# Shaping a minibinder against a putative pre-16S rRNA nuclease

The surface covered by this binder spans a short strand, the helices on either side of it and several nearby loops. It belongs to a putative pre-16S rRNA nuclease from Actinomycetota, and the binder is an 87-residue miniprotein with two helices.

Target sequence: MALDYGRARTGVAISDPTGTIARPLDVVAGTDIARIVQLIDEHGVERVVVGLPLTLAGRHGEQARETETFMAKLAAATSVPVVAFDERFTTNLAARSGGSAADEDARAAAHLLSGYLTWTSAGA

Starting binder: SEIARLRRLLRRFTMLIKQRRRNIEINNILLGIIKRALRESEGGRAARNLRQAIKKSIRKIAAIKRKLAMLKRKYRETARALKRVLA

The two are predicted to dock like this:
Amino acid sequence: MALDYGRARTGVAISDPTGTIARPLDVVAGTDIARIVQLIDEHGVERVVVGLPLTLAGRHGEQARETETFMAKLAAATSVPVVAFDERFTTNLAARSGGSAADEDARAAAHLLSGYLTWTSAGA
Amino acid sequence: SEIARLRRLLRRFTMLIKQRRRNIEINNILLGIIKRALRESEGGRAARNLRQAIKKSIRKIAAIKRKLAMLKRKYRETARALKRVLA
């Protein structure tokens, strides 16, 4: 599962059981940890990937603190591993697909997850 | 040509090395977040999850570091092969 965290909305994507193909799944309210944990349980998720851009990482601004609070709450709420991934490696592909704002958020999470899966396999 | 192939491999290894360094950095930041959350935790299930997350994050960072070392070795081997072809 991948999460594209936003204050208002968080995009959710999931992979197939083999961890090969990512697809959009849902969009949740930005801090709805209970709904995310529910989706983890429903889909048998083994790992959660959160996009954390380097410009946000290592900064102390309000937006950085909100993302950090979200990740800490998620890591506290589930035994499933939570990992960070720098989405700049996947570069802005979701924004070009069009559709509704909710569809864009879920597609952004799918591109994040696709980039992560490619990165882990290419690292062999 | 063999020179062009080896130069493409060097560029690929350079990119993969940069990607691994960035992912070590970002996962060290996540580890710091989890450690702070554990210190502020009131115990119970949340603290158990956070302690496990710390252990898993440390293992992940170590694994990325091992892969980085392997990529650096492959880069050096490829650079040496290119030097021999240019000689």
């Amino acid at each position: 599962m991948a999460l594209d965290y936003g204050r208002a909305r968080t995009g959710v994507a999931i992979s197939d059981p083999t961890g090969t193909i990512a697809r959009p799944l849902d969009v949740v309210a930005g801090t709805d940890i209970a709904r995310i944990v529910q989706l983890i349980d429903e889909h048998g998720v083994e790992r959660v990937v959160v996009g954390l851009p380097l410009t946000l990482a290592g900064r102390h601004g309000e937006q950085a603190r909100e993302t950090e609070t979200f990740m800490a709450k998620l890591a506290a709420a589930t035994s499933v591993p939570v990992v960070a991934f720098d989405e700049r490696f996947t570069t802005n592909l979701a924004a070009r697909s069009g559709g509704s704002a909710a569809d864009e958020d879920a597609r952004a999470a799918a591109h994040l997850l696709s980039g992560y899966l490619t990165w882990t396999s290419a690292g062999a | 040509s063999e020179i062009a192939r080896l130069r493409r491999l060097l560029r690929r290894f350079t990119m993969l090395i940069k990607q691994r360094r960035r992912n070590i950095e970002i996962n060290n930041i996540l580890l710091g977040i989890i450690k702070r959350a554990l210190r502020e935790s009131e115990g119970g299930r949340a603290a158990r999850n956070l302690r496990q997350a710390i252990k898993k994050s440390i293992r992940k960072i170590a694994a990325i570091k091992r892969k980085l070392a392997m990529l650096k070795r492959k880069y050096r081997e490829t650079a040496r092969a290119l030097k021999r072809v240019l000689a």

The variants form a ranked series in which each step makes one or more swaps in the running best and is compared with it. All structures and outcomes here come from computation, and none has been checked in the laboratory. The first running best is the starting design, which has no reliably modelled position on the target.

## Along the two binder helices

What does R36Y do in the first helix? It is predicted to be harmful. The binder cannot be placed with confidence with either arginine or tyrosine here, so contacts offer no explanation, and Arg36 stays.

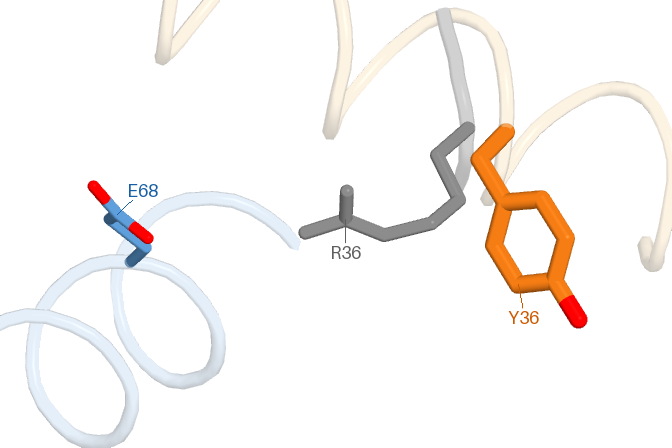
R36Y is shown with target Glu68, with the old side chain in gray, the new one in orange and target residues in blue, as in all the close-ups. Here and below, any dashes link polar atoms that lie close in one sampled model; the discussion ignores those that don't recur across predictions.

How does the pair N49F/M70V fare in the second helix? This variant is predicted to bind worse and is set aside. Its placement is as uncertain as before, and the effect of the added aromatic ring cannot be separated from that of the shorter valine.

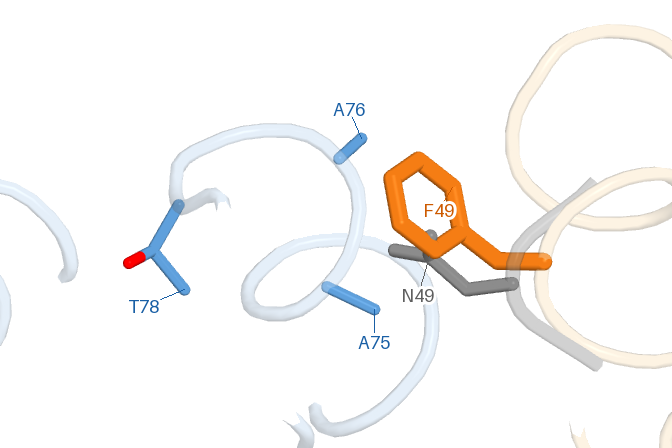
N49F is shown with target Ala75, Ala76 and Thr78, with the old binder laid onto the new pose.

What happens when E25Y trades an acid for an aromatic ring in the first helix? Predicted binding is about the same. The binder now takes a defined position, with its Tyr25 against target Leu54 and Ala57, but this brings no clear advantage, and Glu25 is retained.

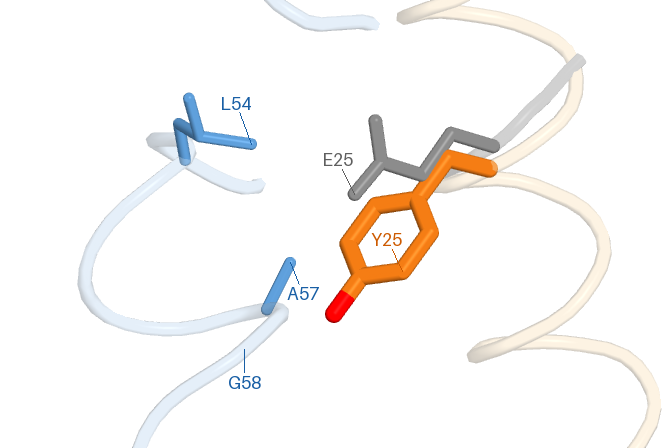
E25Y is shown with target Leu54, Ala57 and Gly58.

And N27V, a little further along that helix? The predicted effect is negative, so the starting design remains the running best. Valine removes a side chain that can form hydrogen bonds, but with neither version reliably placed, the cause is unclear.

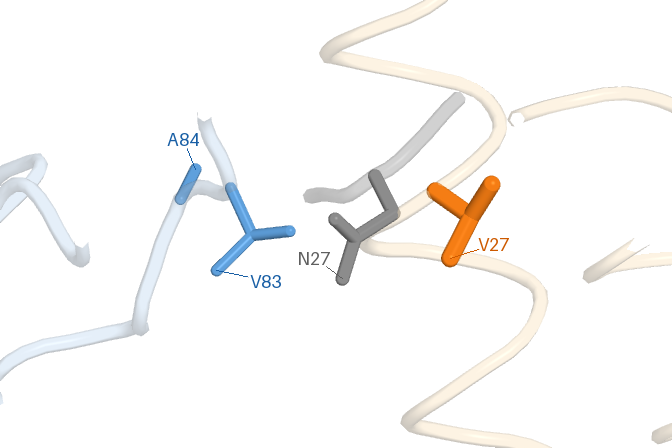
N27V is shown with target Val83 and Ala84.

What comes of A53N in the second helix? It is expected to enhance affinity and gives a new running best. The previously unplaced binder settles on the target, where its Asn53 rests against Ala75 and hydrogen-bonds to the backbone of target Ala75, Thr78 and Val82. Unlike alanine's methyl group, an amide both donates and accepts hydrogen bonds, which probably suits the exposed backbone where the target turns from helix to strand.

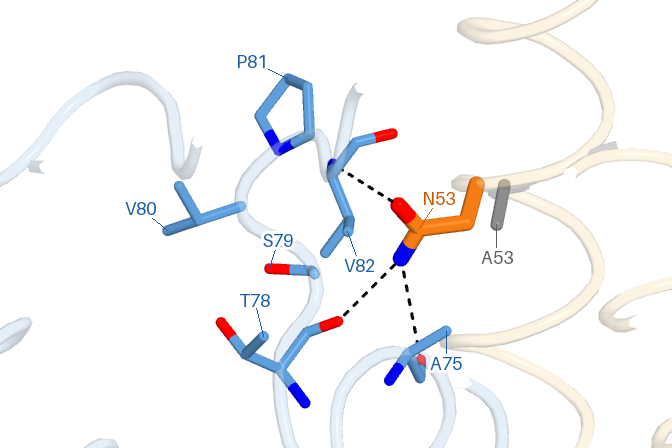
A53N is shown with target Ala75 and the stretch from Thr78 to Val82.

## Around the target's Trp119

How does R20T affect the first helix's fit? Predicted binding is far stronger, and the swap is carried forward. Binder Arg20 lies against target Trp119, and Thr20 keeps that contact while adding a hydrogen bond to it.

Elsewhere, binder Leu16 meets target Ala122, binder Lys67 bonds to the backbone of Trp119, and binder Lys60 moves from Trp119 to target Val83. Binder Asn49 loses its bond to the backbone of target Ser79. A compact side chain with a hydroxyl plausibly lets both helices sit better around the tryptophan.

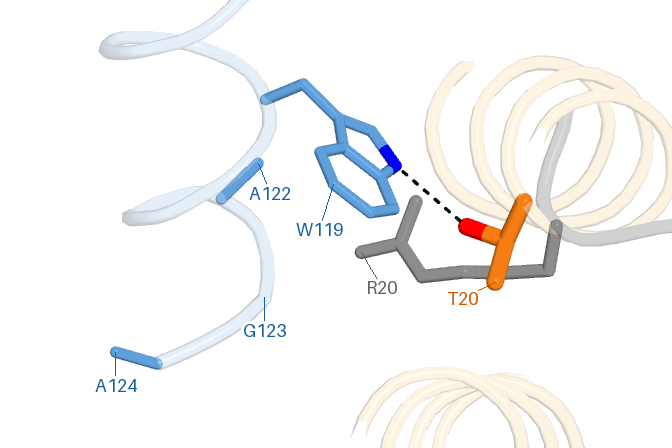
R20T is shown with target Trp119, Ala122, Gly123 and Ala124.

What about Q19M, next door? The swap is predicted to be harmless, with no real gain, and Gln19 stays. Glutamine and methionine both lie against target Phe89 and Trp119, suggesting that their similar reach matters more here than their polarity.

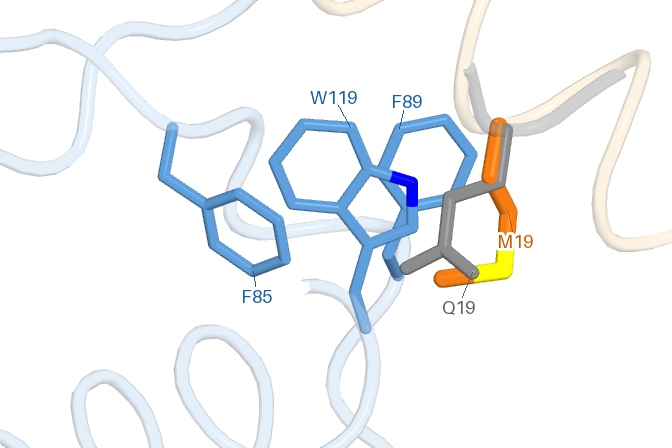
Q19M is shown with target Phe85, Phe89 and Trp119.

Where does N23Y lead, one helical turn on? It is expected to reduce affinity and is dropped. Binder Asn23 touches target Phe85 and Trp119 and hydrogen-bonds to the backbone of target Asp86. Tyrosine touches these residues and Phe89 too, and binder Lys74 gains a bond to the backbone of target Ala124, but the bond to Asp86 disappears. The wider contact apparently fails to repay that loss, or the ring may be too bulky.

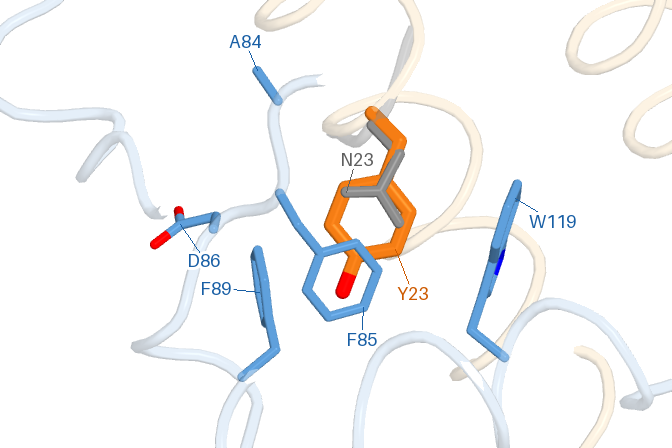
N23Y is shown with target Ala84, Phe85, Asp86, Phe89 and Trp119.

## The central strand and the loop before it

What does L30Y change in the first helix? The predicted effect is neutral, and Leu30 is kept. The leucine covers a hydrophobic patch formed by target Met71, Val82, Val83 and Ala84. Tyrosine retains only Met71 and Val82, and binder Ile34 parts from target Ala75. The ring may supply enough nonpolar surface to compensate.

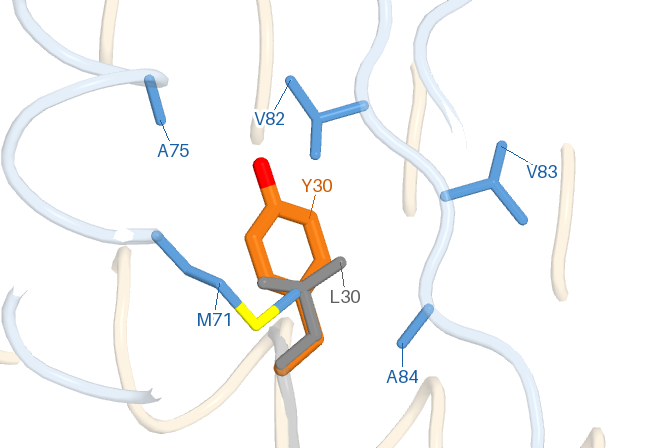
L30Y is shown with target Met71, Ala75, Val82, Val83 and Ala84.

What if Q52G removes a side chain from the second helix? Expected affinity hardly moves, so the running best stands. Binder Gln52 only grazes target Ser79, and glycine makes no lasting contact, so there seems to be little to lose.

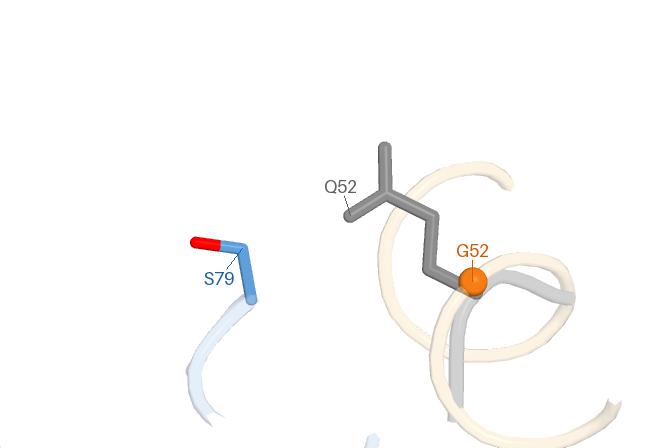
Q52G is shown with target Ser79.

How does N27S compare with the running best? It is predicted to bind about as well and is not adopted. Binder Asn27 sits against target Ala84 and hydrogen-bonds to its backbone, whereas serine scarcely reaches it. Binder Lys60 also leaves target Val83, while binder Asn49 regains its bond to the backbone of target Ser79. The bond to Ala84 thus looks dispensable, at least with a small polar replacement.

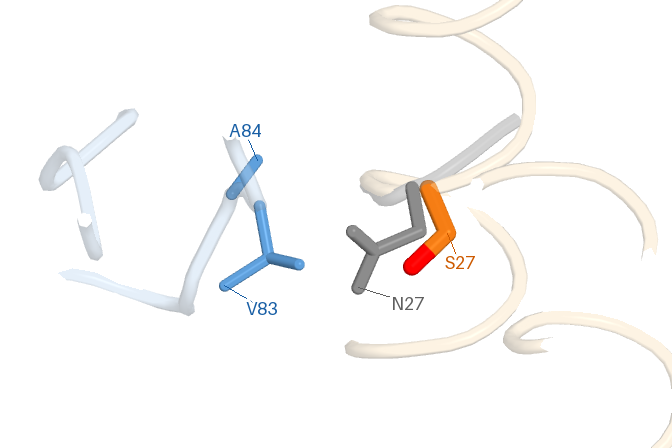
N27S is shown with target Val83 and Ala84.

## The target's C-terminal helix and tail

What follows when T20I puts one branched side chain in place of another? The variant is predicted to bind far worse, and Thr20 stays. Isoleucine still touches target Trp119 but cannot hydrogen-bond to it. Binder Leu16 loses target Ala122, binder Lys60 loses target Val83, and binder Lys67 loses its bond to the Trp119 backbone. Since arginine and isoleucine both reach the tryptophan, contact alone seems insufficient, and threonine's small size and hydroxyl are the likely advantage.

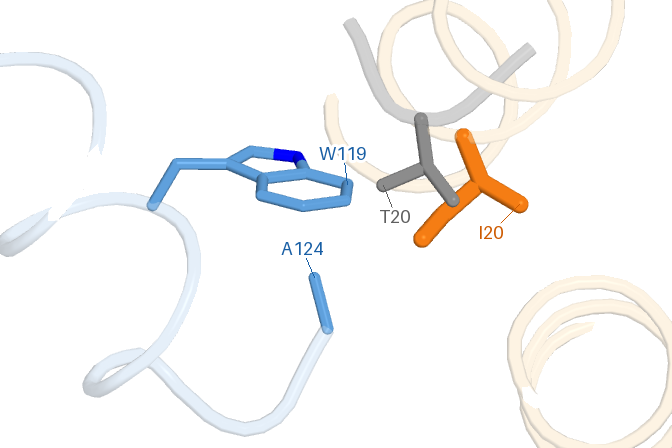
T20I is shown with target Trp119 and Ala124.

What is the effect of trimming a second-helix side chain with I64V? This step is predicted to be harmless but no improvement, so Ile64 remains. Both residues lean on target Trp119, although binder Lys60 slips off target Val83. The smaller hydrophobic group appears adequate here.

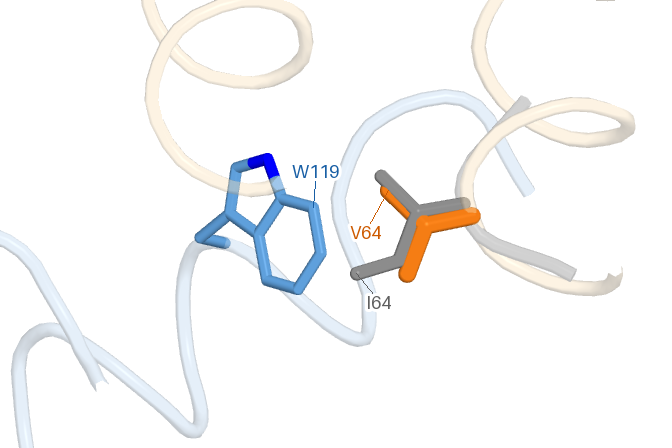
I64V is shown with target Trp119.

And L71N, further along the same helix? Predicted binding is essentially unchanged, as is the running best. Either residue just brushes target Gly123, which may explain why polarity matters little. Binder Met70 loses its contact with Gly123, and binder Asn49 picks up a bond to the backbone of target Ser79.

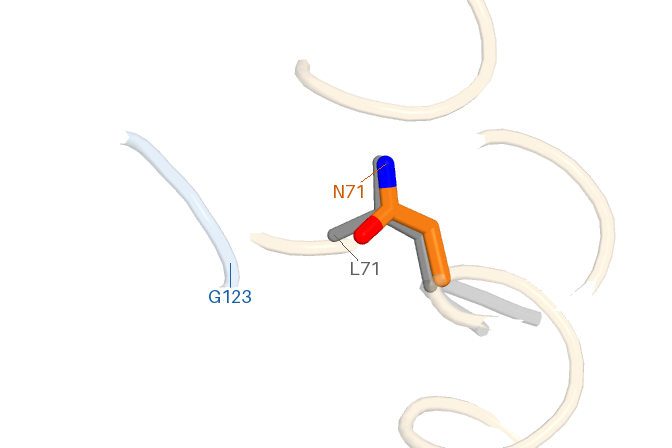
L71N is shown with target Gly123.

## The central strand and its flanks

How does the first helix respond to I26F? No clear change in affinity is expected, and Ile26 is retained. The isoleucine contacts target Leu52, Ala84, Phe85 and Asp86. Phenylalanine keeps Leu52 and Asp86 but exchanges the strand residues for target Ala57, in what looks like an even trade of nonpolar contact.

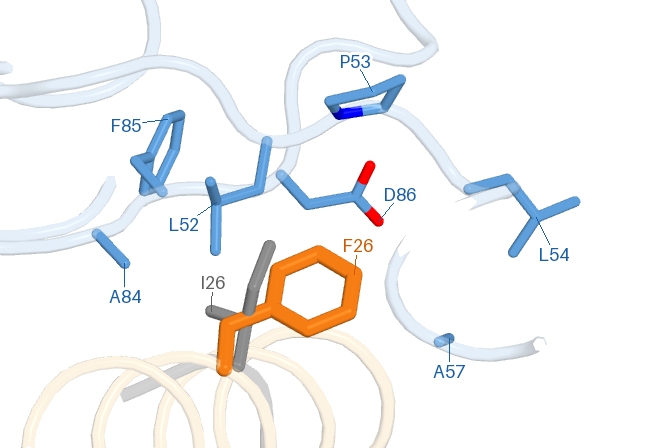
I26F is shown with target Leu52, Pro53, Leu54, Ala57, Ala84, Phe85 and Asp86.

What results from shortening two first-helix side chains with R22A/I33V? The pair is predicted to be helpful, and both swaps enter the running best. Binder Arg22 forms a salt bridge with target Asp86 but also lies near the positive charge of target Arg88. Alanine gives up both interactions and nestles against target Phe89.

Binder Ile33 touches target Glu68 and Ala72, while valine keeps only Glu68. In addition, binder Asn49 bonds to the backbone of target Ser79, and binder Ile26 loses target Leu52. Relief of charge repulsion may outweigh the lost salt bridge, but neither swap is tested alone, so neither can take the credit.

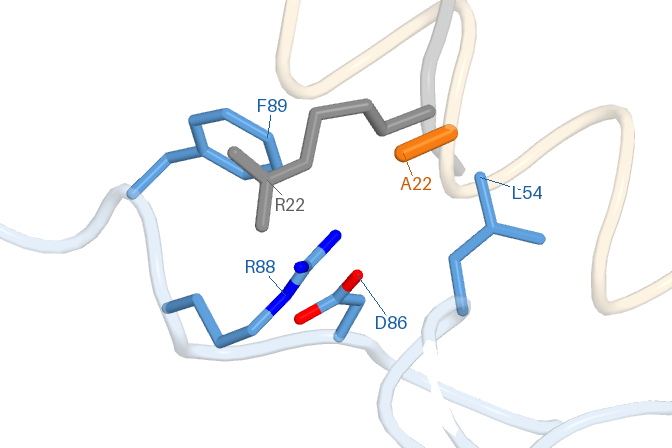
R22A is shown with target Leu54, Asp86, Arg88 and Phe89.

What about replacing two second-helix lysines through K60V/K74S? The predicted effect is negligible, and both lysines stay. Binder Lys60 touches target Val83 and hydrogen-bonds to target Tyr116, but sits near the like charge of target Arg47. Valine keeps only the Val83 contact. Binder Lys74 rests on target Gly123, which serine hardly reaches.

Meanwhile, binder Ile26 shifts from target Phe85 and Asp86 to Leu52 and Pro53, and binder Asn49 loses its bond to target Ser79. Reduced repulsion and lost hydrogen bonds may roughly cancel.

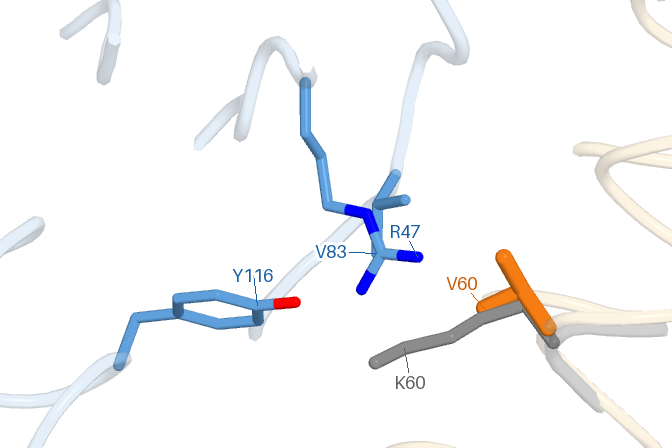
K60V is shown with target Arg47, Val83 and Tyr116.

What does L30D do in the first helix? Predicted binding is far weaker, and Leu30 is kept. With leucine the binder covers target Met71, Val82, Val83 and Ala84, but with aspartate it can no longer be placed reliably at all. Because tyrosine is tolerated here, the likely problem is the cost of burying a short, charged side chain against a nonpolar patch.

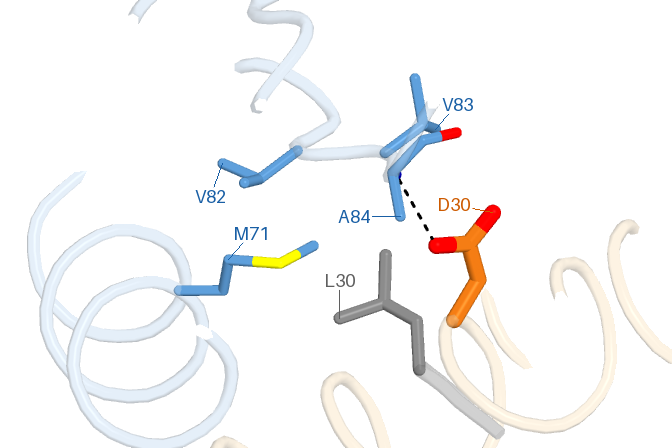
L30D is shown with target Met71, Val82, Val83 and Ala84.

## The whole interface

The best design overall carries R20T/R22A/I33V/A53N. It is predicted to bind far better than the start, with a confidently modelled interface.

Its sequence: SEIARLRRLLRRFTMLIKQTRANIEINNILLGVIKRALRESEGGRAARNLRQNIKKSIRKIAAIKRKLAMLKRKYRETARALKRVLA

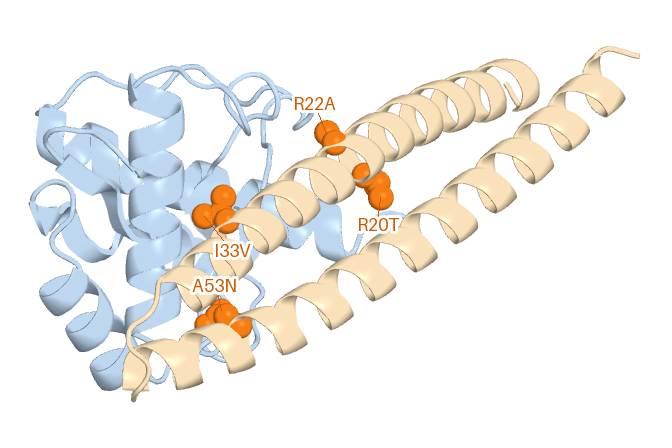
The whole final complex is shown with the target in pale blue, the binder in pale orange and the side chains that differ from the start as orange spheres.

What does this target want from a binder? The predictions favor compact polar side chains that make specific hydrogen bonds, arranged around a hydrophobic contact. On the binder, that means threonine at position 20 for target Trp119, asparagine at 23 for the backbone of target Asp86, and asparagine at 53 for the backbone leading into the central strand. Binder position 30 needs a sizeable, largely nonpolar side chain such as leucine over target Met71 and Val82. Alanine at 22 and valine at 33 are favored as a pair.

The predictions leave more freedom at binder positions 19, 26 and 64, where other hydrophobic side chains maintain contact, and at the peripheral positions 52 and 71. Position 27 accepts serine as well as asparagine, although valine fares worse in the starting design. The clearest things to avoid are a negative charge at 30, arginine or isoleucine at 20, and a bulky ring that displaces the backbone hydrogen bond made from 23.